# Nanobody design against a DUF1828 domain-containing protein

Target, a DUF1828 domain-containing protein from the Terrabacteria group: MLDLYEAVKNCKLGAFLRTFENRIIITTLIFFKNYDESVALYIEPTDEENTYIISDCHSVTDYWETMYINPDDFKEQISKIGISFEDRCFNSKIYATNEQDLHSSIWRFIEKLFLLANIELLK

Starting nanobody, numbered sequentially like the target: QVQLQESGGGLVQAGGSLRLSCAASGYTVSDARNGWYRQAPGKEREFVAAINWAGSTNYADSVKGRFTISRDNAKNTVYLQMNSLKPEDTAVYYCAAKLLSGDGRRYWGQGTQVTVSS

The two are predicted to dock like this:
């Protein structure tokens, strides 16, 4: 059984972790271009074993708003990235039974967030 | 229930200063991204400044170096110190919050008018 808190901590994403309700909130040391706020993430378990939801905590939508990027101008490019969007958050469902798989899934998610943040370059 | 109440707006001469306050209730300001937005007549509402749960700040280019966002966790209050005000800073200023535990909904205050005369 994966200890989610310790596994996330060992990913070494940065500044600190905080638990809020059933979520592990990660304040990373990762920054989008020309932006002074670090990327935040949360990970929470689901009812399914070894299955988690990871979310960007509005990091991308906050970035777009701050940088005056209108997502309506990039709908096709956003859809090609293949990431779920609900309630102003980008989300993914991940499956992991060990730390290595969890870390890989987290970094793949972060990669998608960078594509979204740089959506203007994908035009 | 989340409530945000702005205060501190008014009329000020160009080059002057104002300090806006946003008293928050229904959530803890350190558990949210708190921000200030403004809307001038005939324009869309625009981002001014934000302070997130970790204390990191971000500013619109037009206000960098002149405005400072801060918070007082004990008073559950967010501030915007506005220095070197210009006529183009004239707008209704809104406090806003997005909670870490929420569904991405942004909560808004009622707004406070800032008018900068030449």
């Amino acid at each position: 059984m994966l200890d989610l808190y310790e596994a996330v901590k060992n990913c070494k994403l940065g500044a600190f972790l905080r638990t809020f309700e059933n979520r592990i909130i990660i304040t990373t040391l990762i920054f989008f271009k020309n932006y002074d706020e670090s990327v935040a993430l949360y990970i929470e378990p689901t009812d399914e074993e070894n299955t988690y939801i990871i979310s960007d905590c509005h990091s991308v939508t906050d970035y777009w708003e701050t940088m005056y990027i209108n997502p309506d101008d990039f709908k096709e490019q956003i859809s090609k990235i293949g990431i779920s969007f609900e309630d102003r958050c980008f989300n993914s469902k991940i499956y992991a039974t060990n730390e290595q798989d969890l870390h890989s899934s987290i970094w793949r998610f972060i990669e998608k967030l960078f594509l979204l943040a740089n959506i203007e370059l994908l035009k | 229930q989340v409530q945000l109440q702005e205060s501190g707006g008014g009329l000020v001469q160009a080059g002057g200063s104002l300090r806006l306050s946003c008293a928050a209730s229904g959530y803890t300001v350190s558990d949210a991204r708190n921000g200030w937005y403004r809307q001038a007549p005939g324009k869309e509402r625009e981002f001014v400044a934000a302070i997130n749960w970790a204390g990191s700040t971000n500013y619109a280019d037009s206000v960098k170096g002149r405005f400072t966002i801060s918070r007082d966790n004990a008073k559950n209050t967010v501030y915007l110190q506005m220095n070197s005000l210009k006529p183009e800073d004239t707008a209704v200023y809104y406090c806003a919050a997005k909670l870490l535990s929420g569904d991405g909904r942004r909560y808004w205050g009622q707004g406070t008018q800032v008018t900068v005369s030449s």

None of these binders has been made or assayed, so all structures and binding effects are computed predictions.

## Round 1: S56G and N58K

In the binder's CDR2, S56 rests against target E37, and N58 against target Y35 and E37. What happens with glycine and lysine here?

Prediction: Binding is greatly reduced. No reliable pose emerges, so neither replacement can be singled out, and the starting sequence remains the parent.

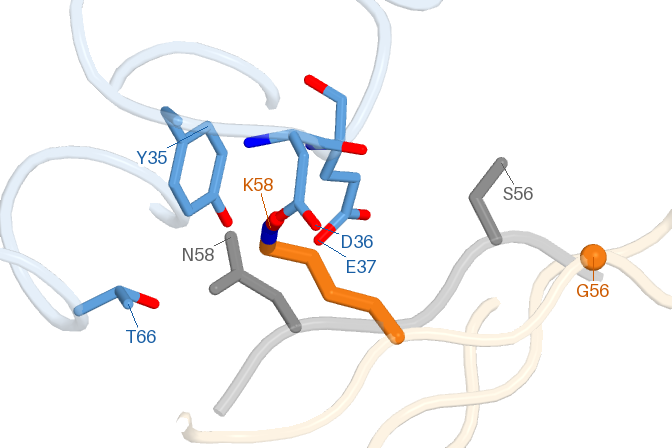
S56G and N58K near target Y35, D36, E37 and T66, with old side chains gray, new ones orange and target residues blue. Throughout, dashed lines are the polar contacts of just the one model drawn; only those that persist from model to model count as bonds in the text.

## Round 2: S101G

S101 in CDR3 lies against target F20. How does removing its side chain affect binding?

Prediction: The calculation disfavors the replacement. The pose becomes uncertain, perhaps because this parent sequence relies on the serine contact or a less flexible loop.

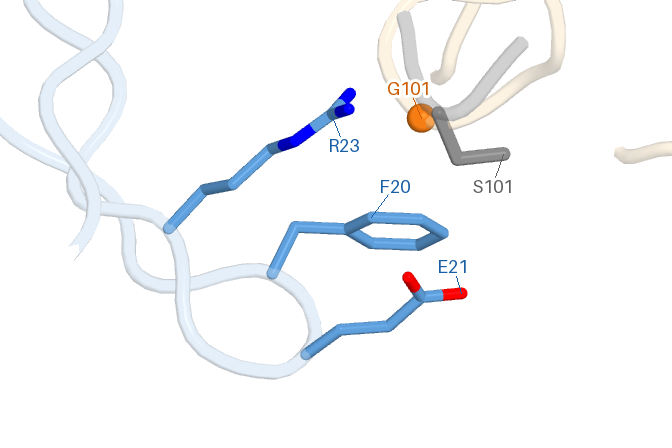
S101G laid onto the earlier pose, with target F20, E21 and R23.

## Round 3: S56N and R106E

Binder S56 touches target E37. R106 in CDR3 forms a salt bridge with target E65 but also sits near positively charged R88. What follows from a longer polar residue at 56 and a charge reversal at 106?

Prediction: Affinity increases, and this becomes the parent sequence. N56 contacts target D36 and E37 and hydrogen-bonds to S38. E106 pairs with target R88, though it now lies near the like charge of E65. Either the hydrogen bonding or the new charge pairing could explain the gain.

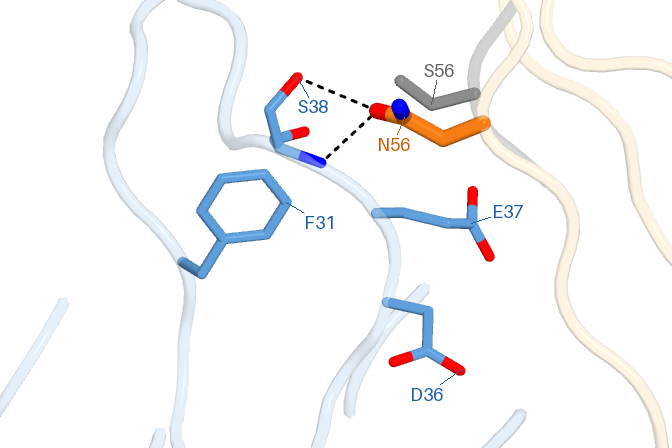
S56N with target F31, D36, E37 and S38.

## Round 4: W53M and K98N

W53 in CDR2 packs against target T27, A40 and H58. K98 in CDR3 touches target H58 and forms salt bridges with D62 and E65, close to R88. How do methionine and asparagine compare?

Prediction: Binding is sharply reduced, with no dependable pose. Losing the broad ring, the salt bridges or both may be responsible.

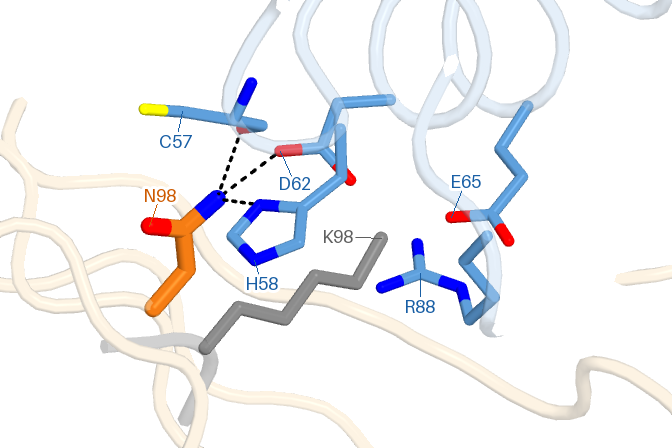
K98N with target C57, H58, D62, E65 and R88.

## Round 5: R33L and G102R

R33 in CDR1 pairs with target E37, D62 and E65 and hydrogen-bonds to T66. G102 in CDR3 only grazes target R23, Y42 and C89. What do leucine and arginine do here?

Prediction: The pair is strongly disfavored and yields no trustworthy pose. Leucine cannot balance the acidic patch, and arginine may crowd position 102.

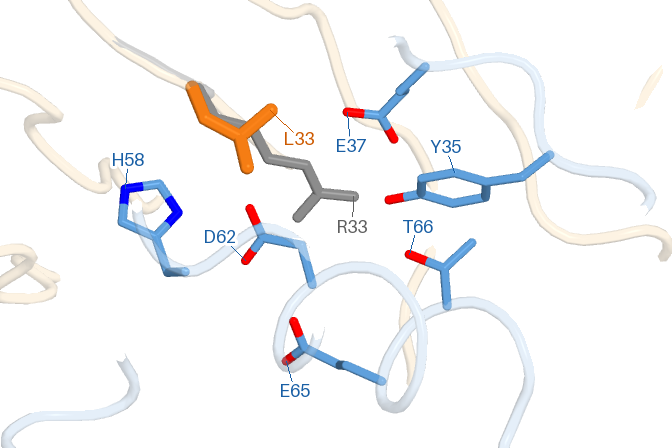
R33L laid onto the earlier pose, with target Y35, E37, H58, D62, E65 and T66.

## Round 6: N52L and G102A

N52 in CDR2 brushes target E37 and S38, while binder G102 makes only faint contact around target R23. What is the effect of nonpolar side chains at both?

Prediction: Affinity decreases steeply, and the pose is unresolved. Leucine may suit these polar neighbors poorly, but its effect cannot be separated from alanine's.

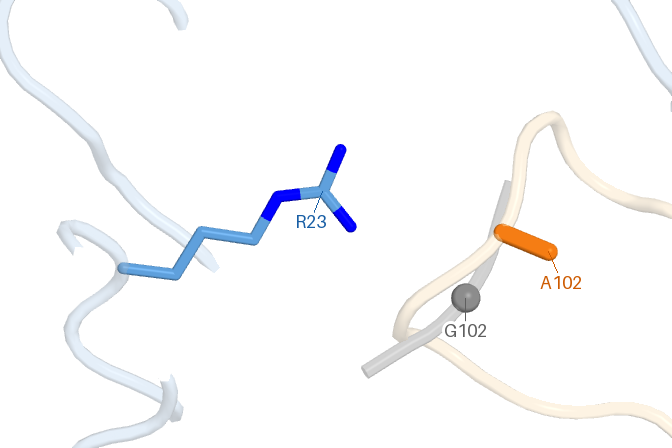
G102A laid onto the earlier pose, with target R23.

## Round 7: R33H and L100F

Binder R33 engages the target's acidic patch, and L100 in CDR3 packs against target I25. How does a ring at each position fare?

Prediction: These replacements greatly diminish binding, leaving no credible pose. Histidine is shorter than arginine and mostly neutral, while phenylalanine may not fit leucine's space.

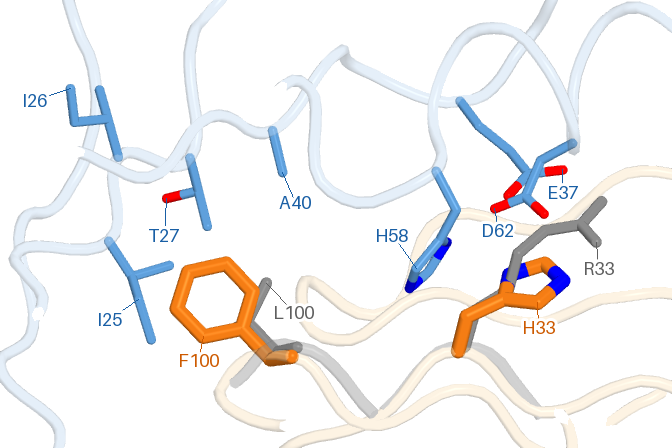
R33H and L100F laid onto the earlier pose, with target I25, I26, T27, E37, A40, H58 and D62.

## Round 8: D31E and G104V

D31 in CDR1 forms a salt bridge with target R18. G104 in CDR3 skims target H58, D87, R88 and C89. What happens when both grow?

Prediction: Binding is greatly reduced, with no reliable pose. Glutamate keeps the charge but changes its reach, and branched valine may distort the loop.

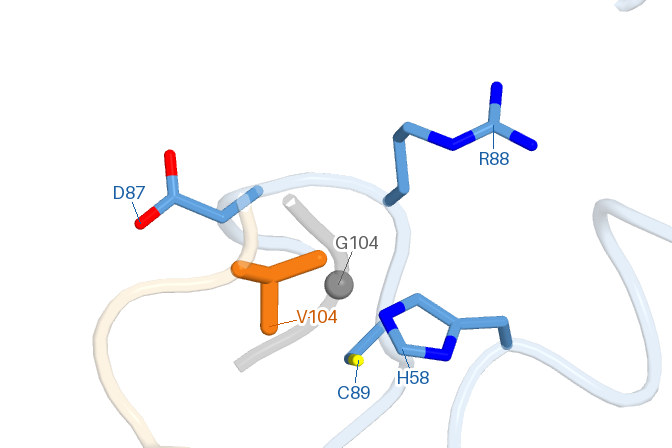
G104V with target H58, D87, R88 and C89.

## Round 9: N52D

Binder N52 sits at the edge of contact with target E37 and S38. What does a negative charge of similar shape do?

Prediction: Affinity decreases. The pose shifts, leaving D52 only just touching target T66, and binder W53 loses target A40 and H58. Repulsion from target E37 is a plausible cause.

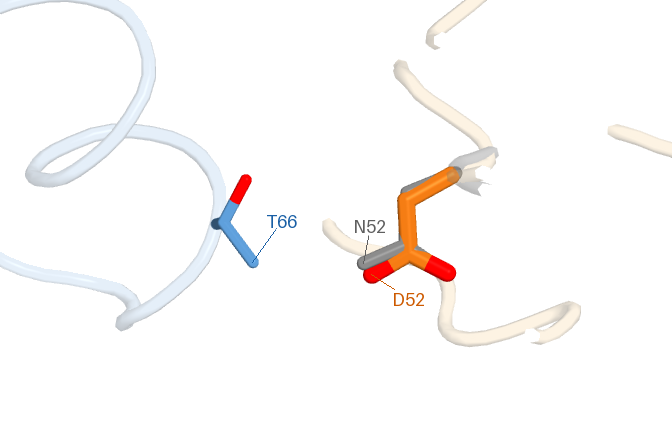
N52D near target T66, with the old binder laid onto the new pose.

## Round 10: R33Y and G102L

Binder R33 reaches target E37, D62, E65 and T66, while G102 lies lightly against target R23, Y42 and C89. How do tyrosine and leucine perform?

Prediction: The calculation strongly disfavors them and settles on no firm pose. Tyrosine can hydrogen-bond but cannot replace the salt bridges, and leucine's bulk may add to the cost.

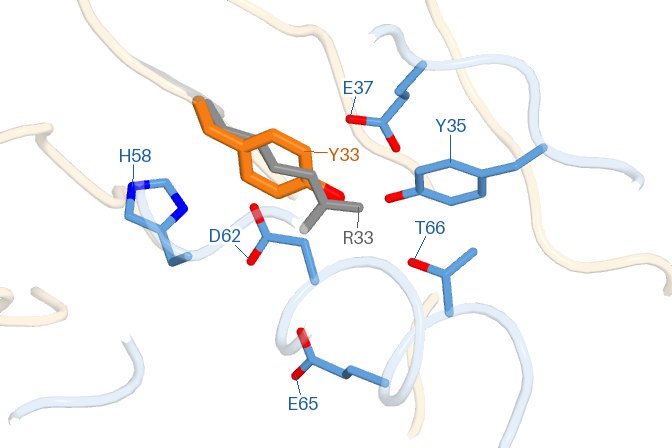
R33Y laid onto the earlier pose, with target Y35, E37, H58, D62, E65 and T66.

## Round 11: K98F and S101G

Binder K98 touches target H58 and pairs with D62 and E65, near R88. S101 contacts target F20, and its backbone hydrogen-bonds to R23. What comes of combining phenylalanine and glycine?

Prediction: Binding is improved, and both enter the parent sequence. F98 packs against target H58 and R88, while G101 keeps the backbone bond. Ring packing and relief from repulsion with R88 may outweigh the lost salt bridges. S101G alone was disfavored, which points toward F98, although that comparison used a different parent.

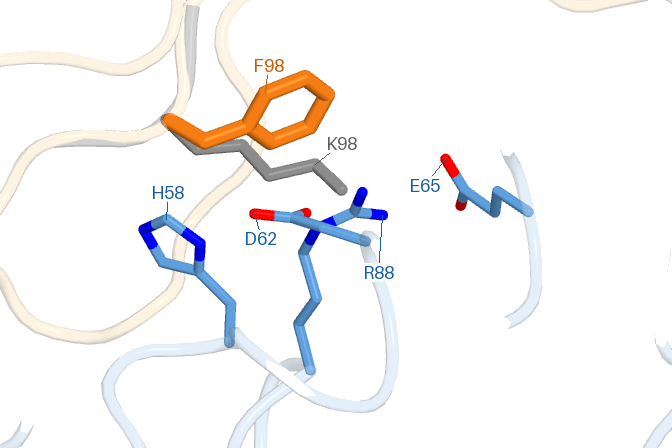
K98F with target H58, D62, E65 and R88.

## Round 12: G102W

Binder G102 has only glancing contact with target R23 and Y42. What does the largest side chain do here?

Prediction: Affinity decreases sharply. W102 reaches target F20, but binder L100 loses target T27. The bulky ring probably displaces the loop.

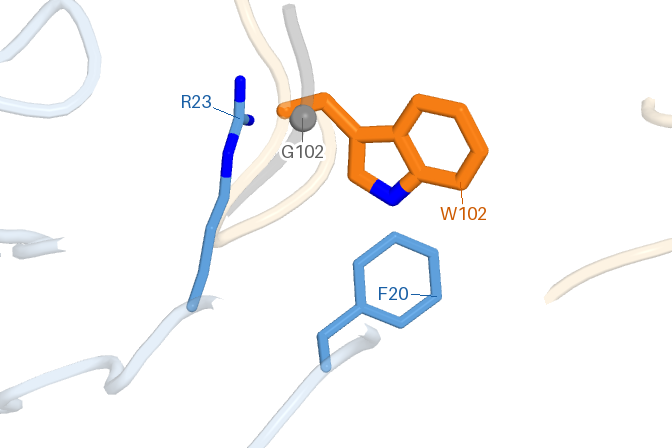
G102W with target F20 and R23.

## Round 13: N56G

Binder N56 contacts target D36 and E37 and hydrogen-bonds to the S38 backbone. How does glycine compare?

Prediction: The replacement boosts binding and joins the parent sequence. G56 makes little contact, but binder N52 now packs against target E37, and N58 hydrogen-bonds to the D36 backbone. CDR2 may settle better without the asparagine. This also casts suspicion on N58K in round 1.

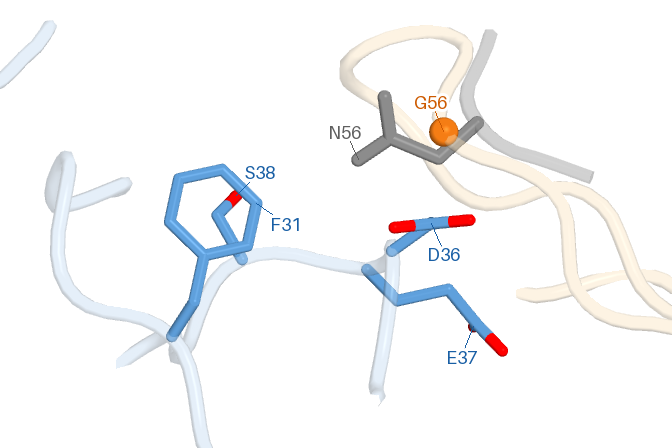
N56G with target F31, D36, E37 and S38.

## Round 14: R33K and E106N

Binder R33 pairs with target E37 and D62 and hydrogen-bonds to Y35 and T66. E106 pairs with target R88. What if 33 stays positive and 106 turns neutral?

Prediction: Binding is greatly reduced, with no convincing pose. Lysine may not reproduce arginine's spread of hydrogen bonds, and asparagine cannot form the salt bridge to R88.

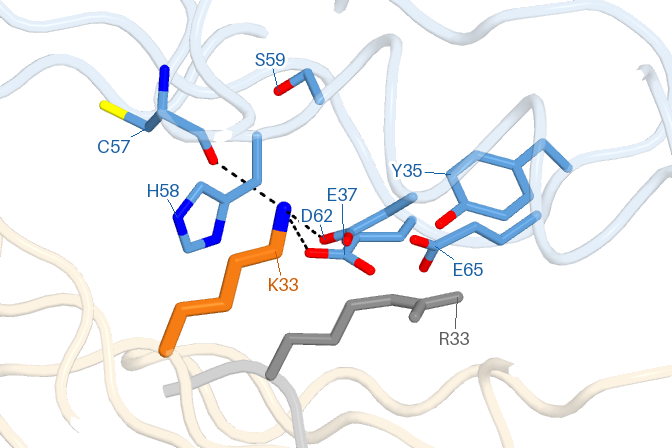
R33K with target Y35, E37, C57, H58, S59, D62 and E65.

## Round 15: L100G

Binder L100 packs against I25 and T27 on a target strand. What happens without its side chain?

Prediction: This single replacement greatly diminishes binding and leaves the pose undetermined. Leucine's hydrophobic contact likely helps anchor CDR3.

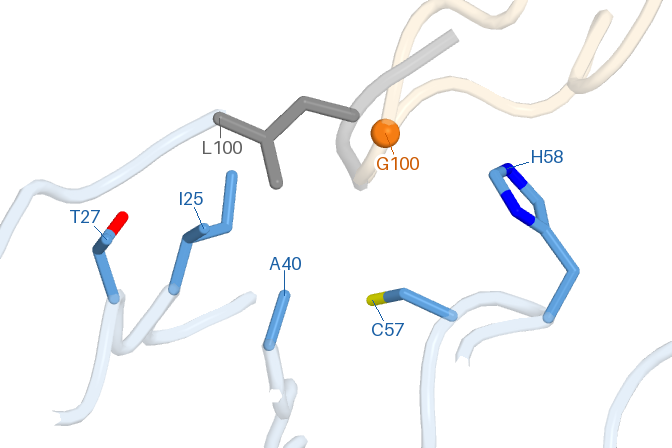
L100G with target I25, T27, A40, C57 and H58.

## Round 16: G56T and G102S

Binder G56 grazes target D36 and E37, and G102 grazes target R23 and Y42. How do small hydroxyl side chains fare?

Prediction: The calculation favors the pair, making it the parent sequence. T56 packs against target D36 and E37, binder N52 gains a hydrogen bond to E37, and framework Y37 packs against target E65. S102 still makes little contact. A closer CDR2 fit may explain the gain, though neither replacement is isolated.

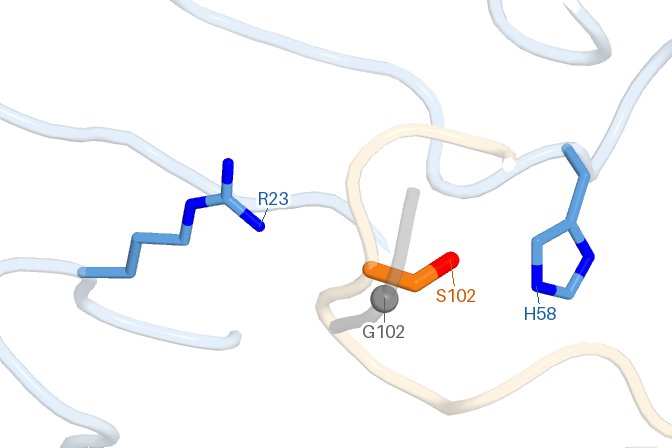
G102S with target R23 and H58.

## Round 17: D31K and F98D

Binder D31 pairs with target R18, and F98 packs against target H58 and R88. What follows from lysine at 31 and aspartate at 98?

Prediction: Affinity decreases steeply, with no dependable pose. K31 would face a like charge, while D98 gives up ring packing and puts an acid near target D62.

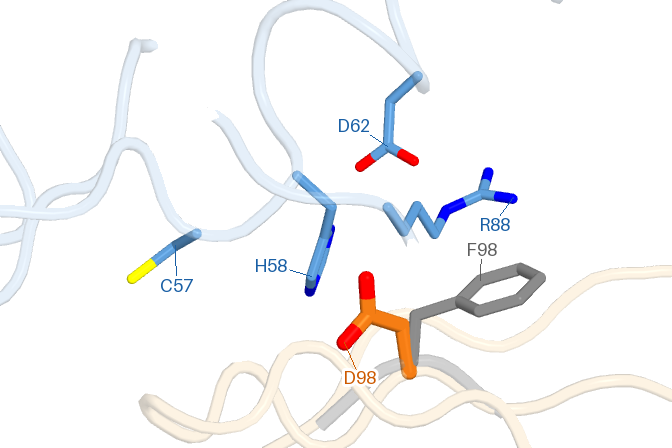
F98D laid onto the earlier pose, with target C57, H58, D62 and R88.

## Round 18: N52R and L99V

Binder N52 hydrogen-bonds to target E37, and the backbone of L99 in CDR3 bonds to target H58. How do arginine and valine compare?

Prediction: Binding is sharply reduced, and no reliable pose is found. Arginine may be too long despite its complementary charge, or valine may disturb the backbone.

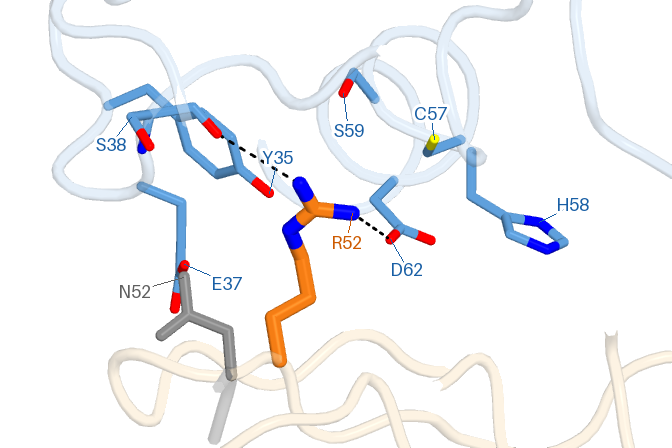
N52R with target Y35, E37, S38, C57, H58, S59 and D62.

## What the target wants from a binder

The best design, from round 16, carries S56T, K98F, S101G, G102S and R106E. Its predicted binding is greatly improved over the start, and its modelled interface is confident.

Final sequence: QVQLQESGGGLVQAGGSLRLSCAASGYTVSDARNGWYRQAPGKEREFVAAINWAGTTNYADSVKGRFTISRDNAKNTVYLQMNSLKPEDTAVYYCAAFLLGSDGREYWGQGTQVTVSS

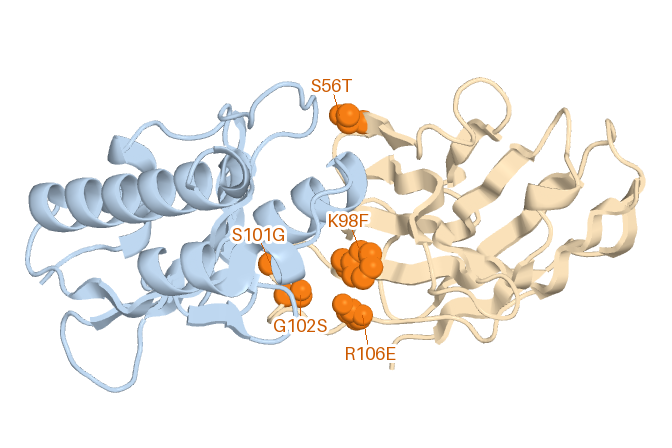
The final complex, with the target pale blue, the binder pale orange and side chains that differ from the start as orange spheres.

The predictions favor matched charges: binder R33 against target E37 and D62, D31 against target R18, and E106 against target R88. Every variant lacking R33 is strongly disfavored, though each also carries another replacement.

They also favor hydrophobic packing, with binder L100 on target I25 and T27, W53 on T27, A40 and H58, and F98 on H58 and R88. L100 has the most direct evidence. Framework Y37, F47 and D61 extend the interface to target E65, T66 and Y68.

Along the target's D36–E37 loop, the calculation prefers neutral hydrogen-bonding residues at binder 52 and 58, and a compact residue such as threonine at 56. At the CDR3 tip it accepts G101 alongside F98, and glycine or serine at 102.

The clearest things to avoid are an acid at binder position 52, loss of the side chain at 100 and tryptophan-sized bulk at 102.